Scientist: The target is Transglycosylase SLT domain-containing protein, from Bacillales.

Target sequence: MGVPANWTAGLTELVGRESSWNPSAKNPNSTAHGYAQFLNATRSSYEKKTGLNYSNPVHQLVMMAQYVKDRYGTPEKALAFWDKNKWY

Starting minibinder: SKLLKAEKLLKKLLEIHNSFVDIKKKGLPDSKYIKPYKELFKVVSKTKKLLTDKKKIKYAEKILKQVKGMEDWYPIILRVAILIYDIIKENQ

A model of the two together, with the target as the first chain:
Amino acid sequence: MGVPANWTAGLTELVGRESSWNPSAKNPNSTAHGYAQFLNATRSSYEKKTGLNYSNPVHQLVMMAQYVKDRYGTPEKALAFWDKNKWY
Amino acid sequence: SKLLKAEKLLKKLLEIHNSFVDIKKKGLPDSKYIKPYKELFKVVSKTKKLLTDKKKIKYAEKILKQVKGMEDWYPIILRVAILIYDIIKENQ
């Protein structure tokens, strides 16, 4: 996926906002959990797309990177969306 | 094979990640971080040996400096995971 240095800084910030870098983080009002706070449908889609397993927190980080690329293009755009909406 | 080596490295990265998380969760002294940073250095070194792209090799060398300096492990784990995954995808 060829990630420039500013990509990982932005992704690191996003994980902090979503989960406080707690791999056990769970939203009590939804199916969102883990580093990326993926809902069940997003989780299933990105397991298929990546061949990885969301139960593995290291895999969660890779799947999040792919999601940000696909949906926002860059972490900076994902963070801008988060600033307005408090989710991504 | 390169694929099998990269898959093994990604599994080892999970073990290292879990060590970091456990040290933080238990509030253990900073000296307990030395061993997982040494193991992380080994994983990144082995990952670099699998790379052929000059830009990715240079990036891996930057990561090695960060590991040796015991910089914040959160972004380091992220960087290494992505780098290993790229090897896996390139070799499937």

Colleague: Every structure and binding outcome here is predicted by modelling, not measured.

Scientist: The binder's His17, in helix 1, lies against the target's Pro23, Tyr35, Pro57 and Val58 and hydrogen-bonds to Tyr35. Can I order H17I without worrying about losing binding?

Colleague: No, predicted binding drops sharply, and no reliable bound arrangement emerges. Isoleucine cannot supply that hydrogen bond and probably fits worse than the flat ring.

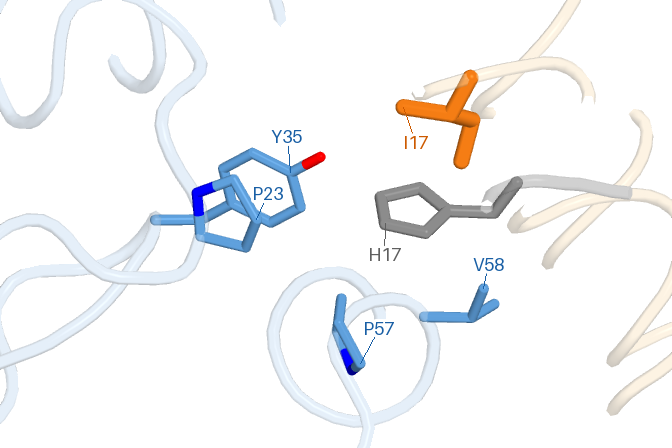
H17I, with the old side chain gray, the new one orange, and target Pro23, Tyr35, Pro57 and Val58 blue. Throughout, dashed lines are the polar contacts of just the one model drawn; the discussion ignores those that don't recur across predictions.

Scientist: Ala81, in binder helix 4, just grazes target Val58 and Val62. Should I expect A81M to boost binding?

Colleague: No, expect a steep decline. The mutant has no convincing placement, perhaps because methionine needs more room than those valines leave.

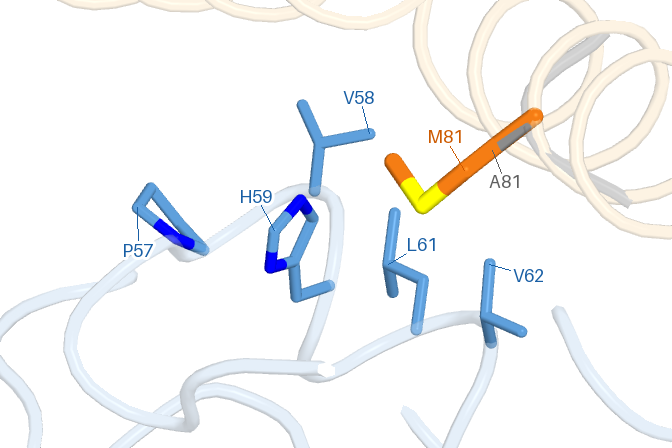
A81M laid onto the earlier pose, near target Val58, Leu61 and Val62.

Scientist: Asp86, on that same helix, hydrogen-bonds to the backbone of target Met1 and Gly2. Does the D86E mutant hold on more tightly?

Colleague: Seemingly not; its predicted grip stays similar. The longer glutamate gives up those bonds but rests against Met1, which may compensate. Asp86 stays.

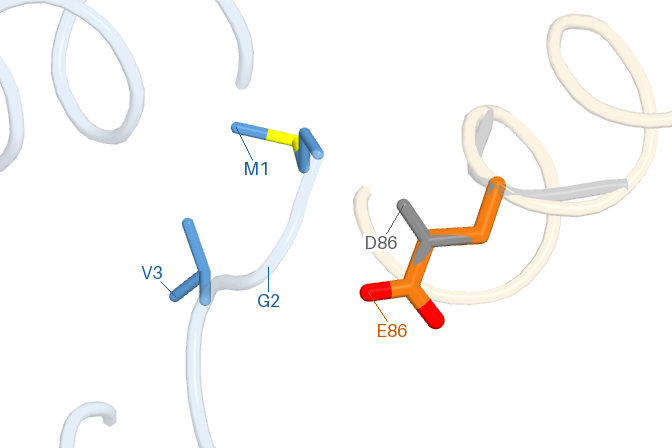
D86E beside target Met1, Gly2 and Val3.

Scientist: Back at the binder's Ala81, beside the target valines, should A81W go into affinity maturation?

Colleague: No; it seems to undermine predicted binding severely, leaving no credible complex. Together with methionine, this suggests the helix sits too close for a bulky side chain.

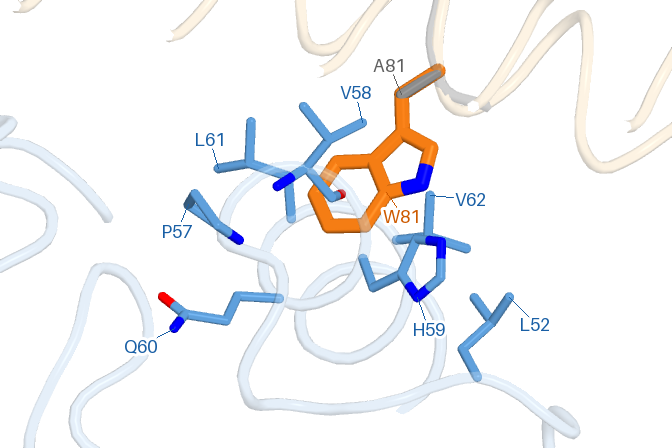
A81W laid onto the earlier pose, near target Leu52, Val58 and Val62.

Scientist: Tyr85, in binder helix 4, contacts target Met1, Thr50, Leu52 and Val62 and hydrogen-bonds to Thr50's backbone. If we swap in Y85M, does the binder hold on any differently?

Colleague: Yes, it is predicted to lose hold badly, with no dependable docking. A flexible methionine probably cannot cover this patch as the broad ring does.

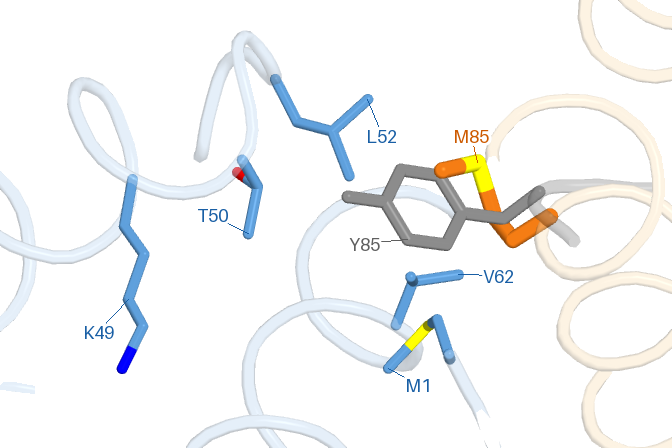
Y85M among target Met1, Thr50, Leu52 and Val62.

Scientist: Further along that helix, Lys89 has no lasting target contact. Can I safely order K89D?

Colleague: No, computed binding falls steeply, and the binder's placement becomes uncertain. The contacts don't explain this, though the new negative charge might be unfavorable.

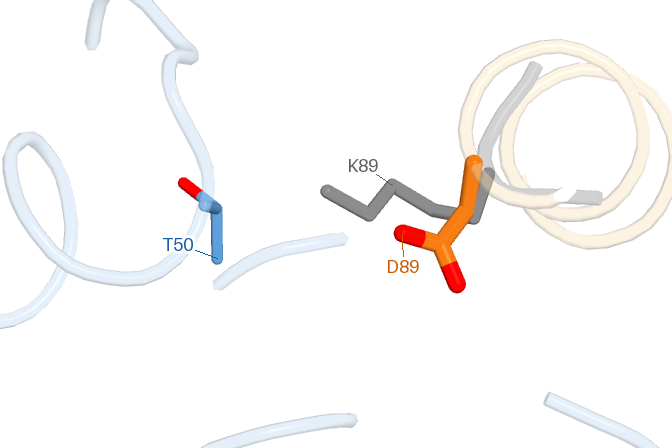
K89D near target Thr50.

Scientist: Tyr74, also in helix 4, leans on the target's Trp21. Should I expect a boost from Y74V?

Colleague: No, expect a large decline, with no well-defined complex. Valine branches close to the backbone and may sit awkwardly at this point in the helix.

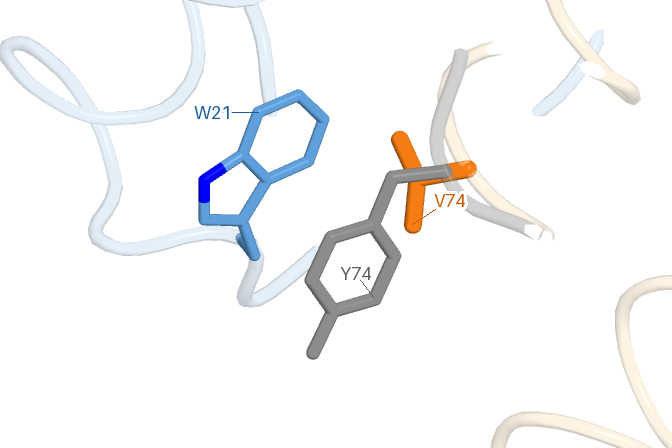
Y74V beside target Trp21.

Scientist: Y74G removes that side chain facing target Trp21 altogether. Does this mutant grip more tightly?

Colleague: Seemingly yes, by prediction, and it becomes the best design so far. Gly74 only brushes Trp21, but binder Pro75 now meets that ring, while binder Leu78 loses target Thr8. So the tyrosine is dispensable, and glycine may allow a close approach that valine obstructs.

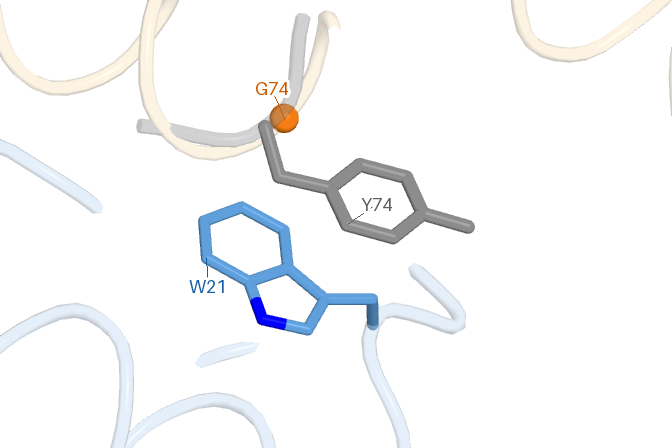
Y74G beside target Trp21.

Scientist: With Y74G kept, binder Tyr85 touches target Thr50, Leu52 and Val62 and retains its hydrogen bond. Should Y85F go into affinity maturation?

Colleague: It's optional; predicted binding seems unaffected, so tyrosine stays. Phenylalanine keeps the packing without the bond, and binder Ile82 loses target Met1. The ring apparently matters more than the hydroxyl.

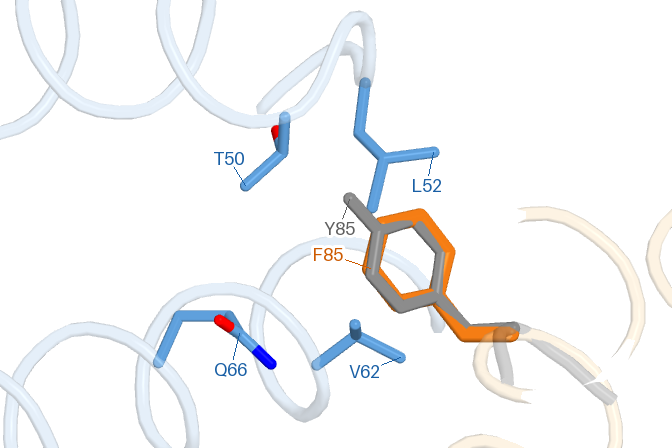
Y85F among target Thr50, Leu52, Val62 and Gln66.

Scientist: Leu14, in binder helix 1, covers target Asn56, Pro57 and Val58. Does swapping in L14W change the hold?

Colleague: Not really; it is modelled much as before, and we keep leucine. Tryptophan reaches Asn56 and Val58 but not Pro57, and binder Ile82 loses target Met1. The bulk seems tolerated without adding anything.

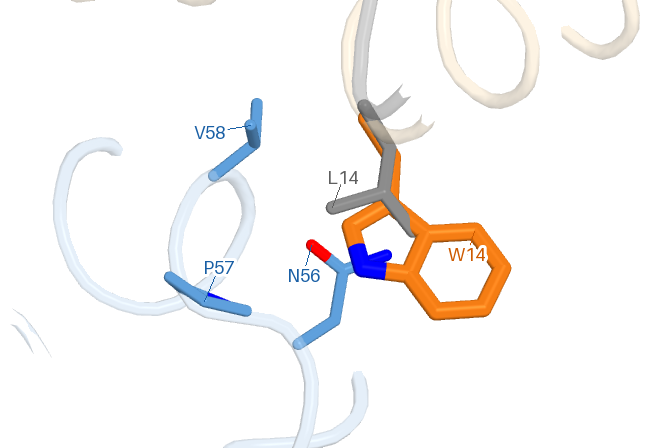
L14W against target Asn56, Pro57 and Val58.

Scientist: The binder's Val21, also in helix 1, touches target Pro23. Can I order V21F without risking binding?

Colleague: Yes, binding is expected to hold steady, though the replacement isn't carried forward. Phenylalanine meets the same proline, so valine probably already does the job.

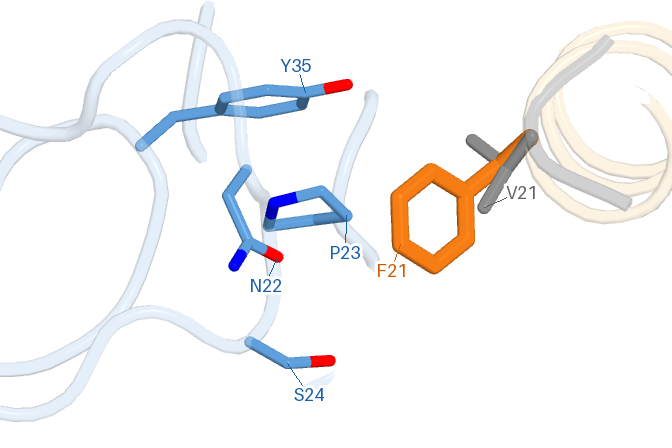
V21F near target Asn22, Pro23, Ser24 and Tyr35.

Scientist: Lys24, on that helix, makes only glancing contact with target Trp21. Should I expect K24E to help?

Colleague: No, expect binding to decline heavily. Glutamate finds no stable partner, and the binder shifts. Its Lys32 and Tyr33 meet target Trp21 and its Lys35 meets Pro23, while its Leu10, Leu13 and Leu14 lose target His59, Val58 and Asn56, respectively. Reversing the charge may favor a poorer arrangement, though the local contacts don't show why.

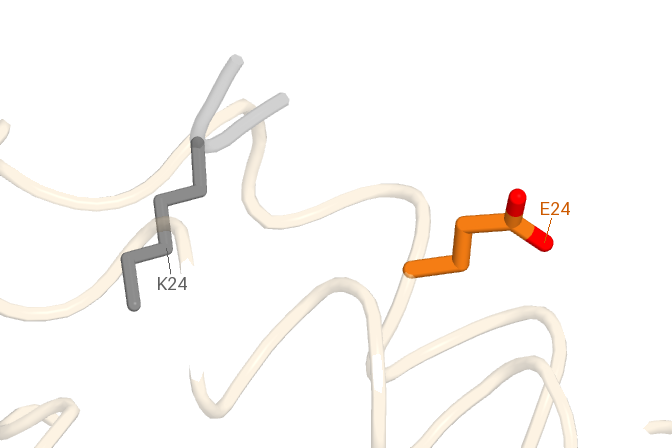
K24E with the old binder laid onto the new pose and no target residue close enough to draw.

Scientist: Leu78, in binder helix 4, nestles against target Leu11 and Leu61. Does the L78S mutant hold more tightly?

Colleague: Seemingly not; its modelled grip loosens greatly. Serine keeps only Leu61 and is probably too small and polar for this hydrophobic patch.

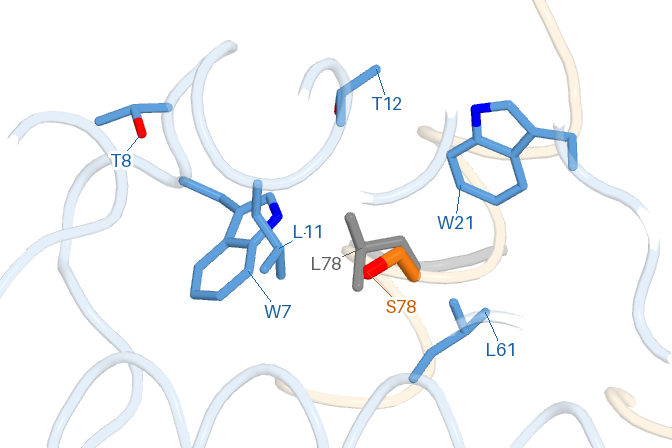
L78S among target Thr8, Leu11, Trp21 and Leu61.

Scientist: Tyr59, in binder helix 3, rests on target Ala5. Does Y59W belong in affinity maturation?

Colleague: Yes; it seems to boost predicted binding greatly, and joins Y74G in the best design so far. Tryptophan spans target Pro4 and Ala5. Binder Arg79 leaves target Thr8 to touch Ala5 and hydrogen-bond to the backbone of Val3 and Pro4, while binder Pro75 loses target Trp21. The larger ring plausibly buries more surface, and the rearrangement may contribute.

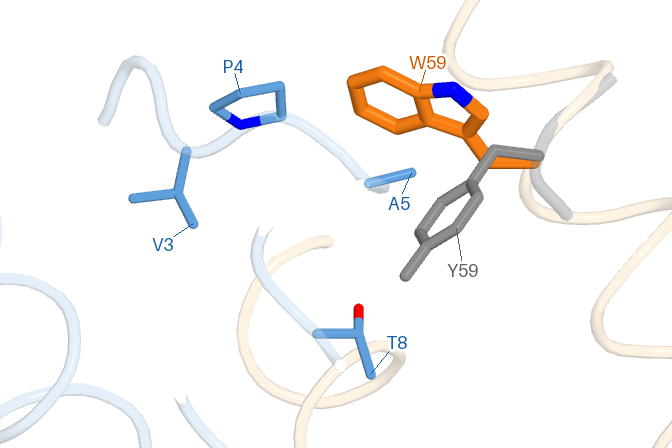
Y59W near target Val3, Pro4, Ala5 and Thr8.

Scientist: So Arg79, in binder helix 4, now engages target Val3, Pro4 and Ala5. If we swap in R79S, is the hold any different?

Colleague: Yes, it is predicted to hold on better, making this the best design so far. Serine trades those contacts for a hydrogen bond to target Thr8. A short polar side chain may cost less to fix in place than a long, flexible arginine.

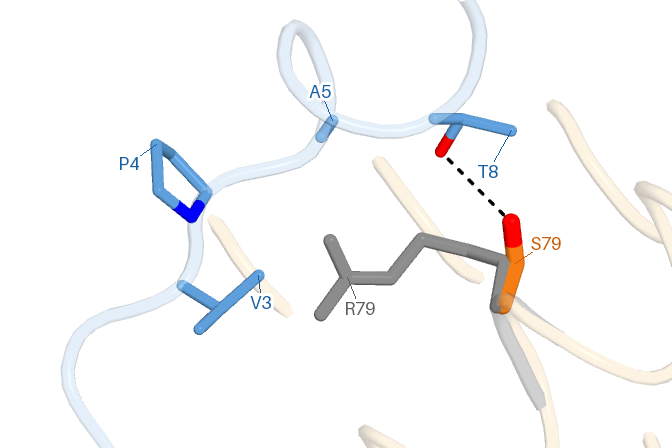
R79S near target Val3, Pro4, Ala5 and Thr8.

Scientist: Binder Val21 still sits on target Pro23. Can I order V21Y without losing binding?

Colleague: Yes, predicted binding stays level. Tyrosine keeps Pro23 and hydrogen-bonds to target Asn22, and binder Pro75 regains target Trp21. The new bond may merely replace one with water. Valine stays.

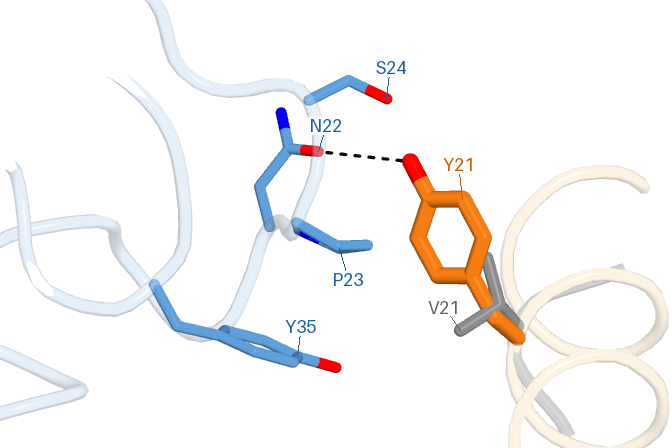
V21Y near target Asn22, Pro23, Ser24 and Tyr35.

Scientist: Binder Lys89 still lacks a regular target partner. Should I expect a gain from K89T?

Colleague: No, expect no real change, so lysine remains. Threonine finds no partner either. The positive charge looks unnecessary, suggesting aspartate itself is the trouble in K89D, although that mutant has a different background.

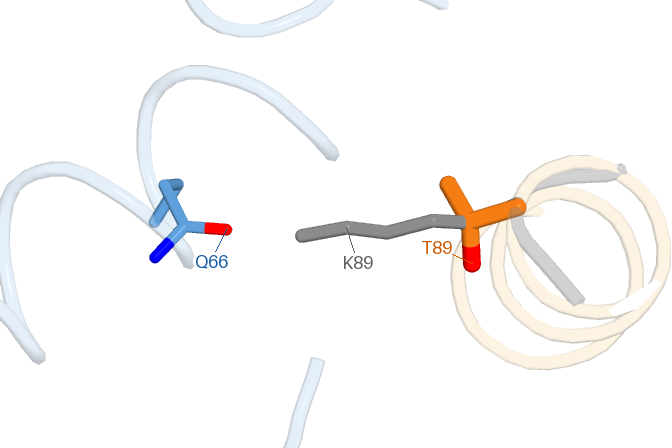
K89T near target Gln66.

Scientist: Ile82, in binder helix 4, fits against target Met1, Val3 and Ala65. Does I82F tighten the grip?

Colleague: Seemingly not; the computed grip is far looser. Phenylalanine touches target Val3, Leu11, Val62 and Ala65 but loses Met1, and binder Asp86 loses its bond to Met1's backbone. Despite its wider reach, the ring may displace the start of the target chain.

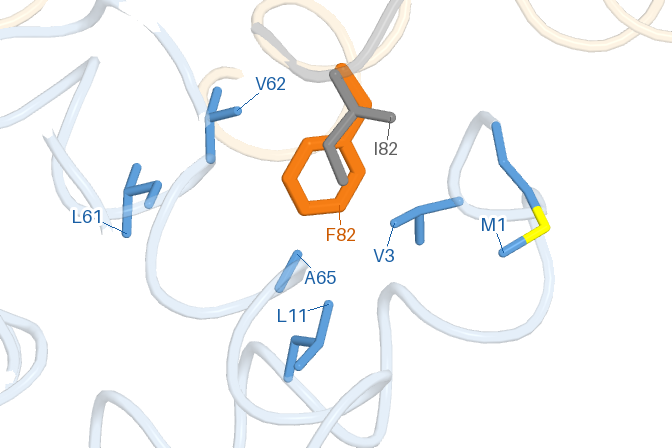
I82F among target Met1, Val3, Leu11, Val62 and Ala65.

Scientist: Which design is best overall?

Colleague: The one carrying Y74G, Y59W and R79S, which is predicted to bind far better than the start, with a confidently modelled interface.

Its sequence: SKLLKAEKLLKKLLEIHNSFVDIKKKGLPDSKYIKPYKELFKVVSKTKKLLTDKKKIKWAEKILKQVKGMEDWGPIILSVAILIYDIIKENQ

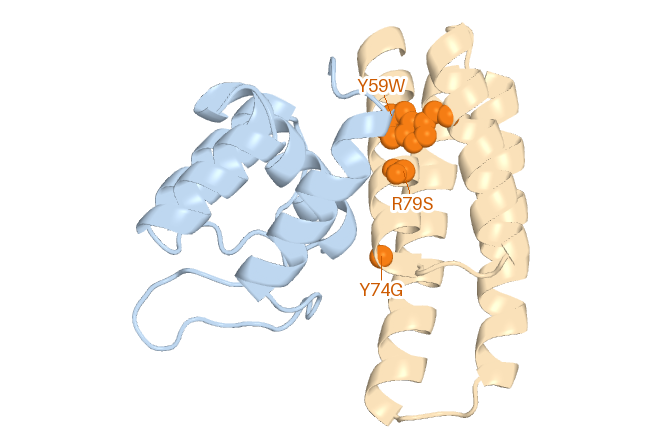
The final complex, with the target pale blue, the binder pale orange, and replacements Y59W, Y74G and R79S as orange spheres.

Scientist: What does this target want from a binder?

Colleague: The predictions favor a largely hydrophobic face with a few well-placed hydrogen bonds. On binder helix 1, keep His17 against target Tyr35, with Leu10, Leu13 and Leu14 covering the target from Asn56 to His59. On helix 3, tryptophan at 59 suits target Pro4 and Ala5.

On helix 4, they favor leucine at 78 for target Leu11 and Leu61, isoleucine at 82 for Met1, Val3 and Ala65, and an aromatic ring at 85 for Thr50, Leu52 and Val62. Small residues do best around these: glycine at 74, serine at 79 and alanine at 81. Either acidic residue serves at 86.

In the binder, they argue against bulk at 81, phenylalanine at 82, serine at 78, valine at 74, losing the ring at 17 or 85, and the acidic replacements at 24 and 89, even though those lysines hardly meet the target. Aromatic rings at 14 and 21 are tolerated but bring no predicted gain.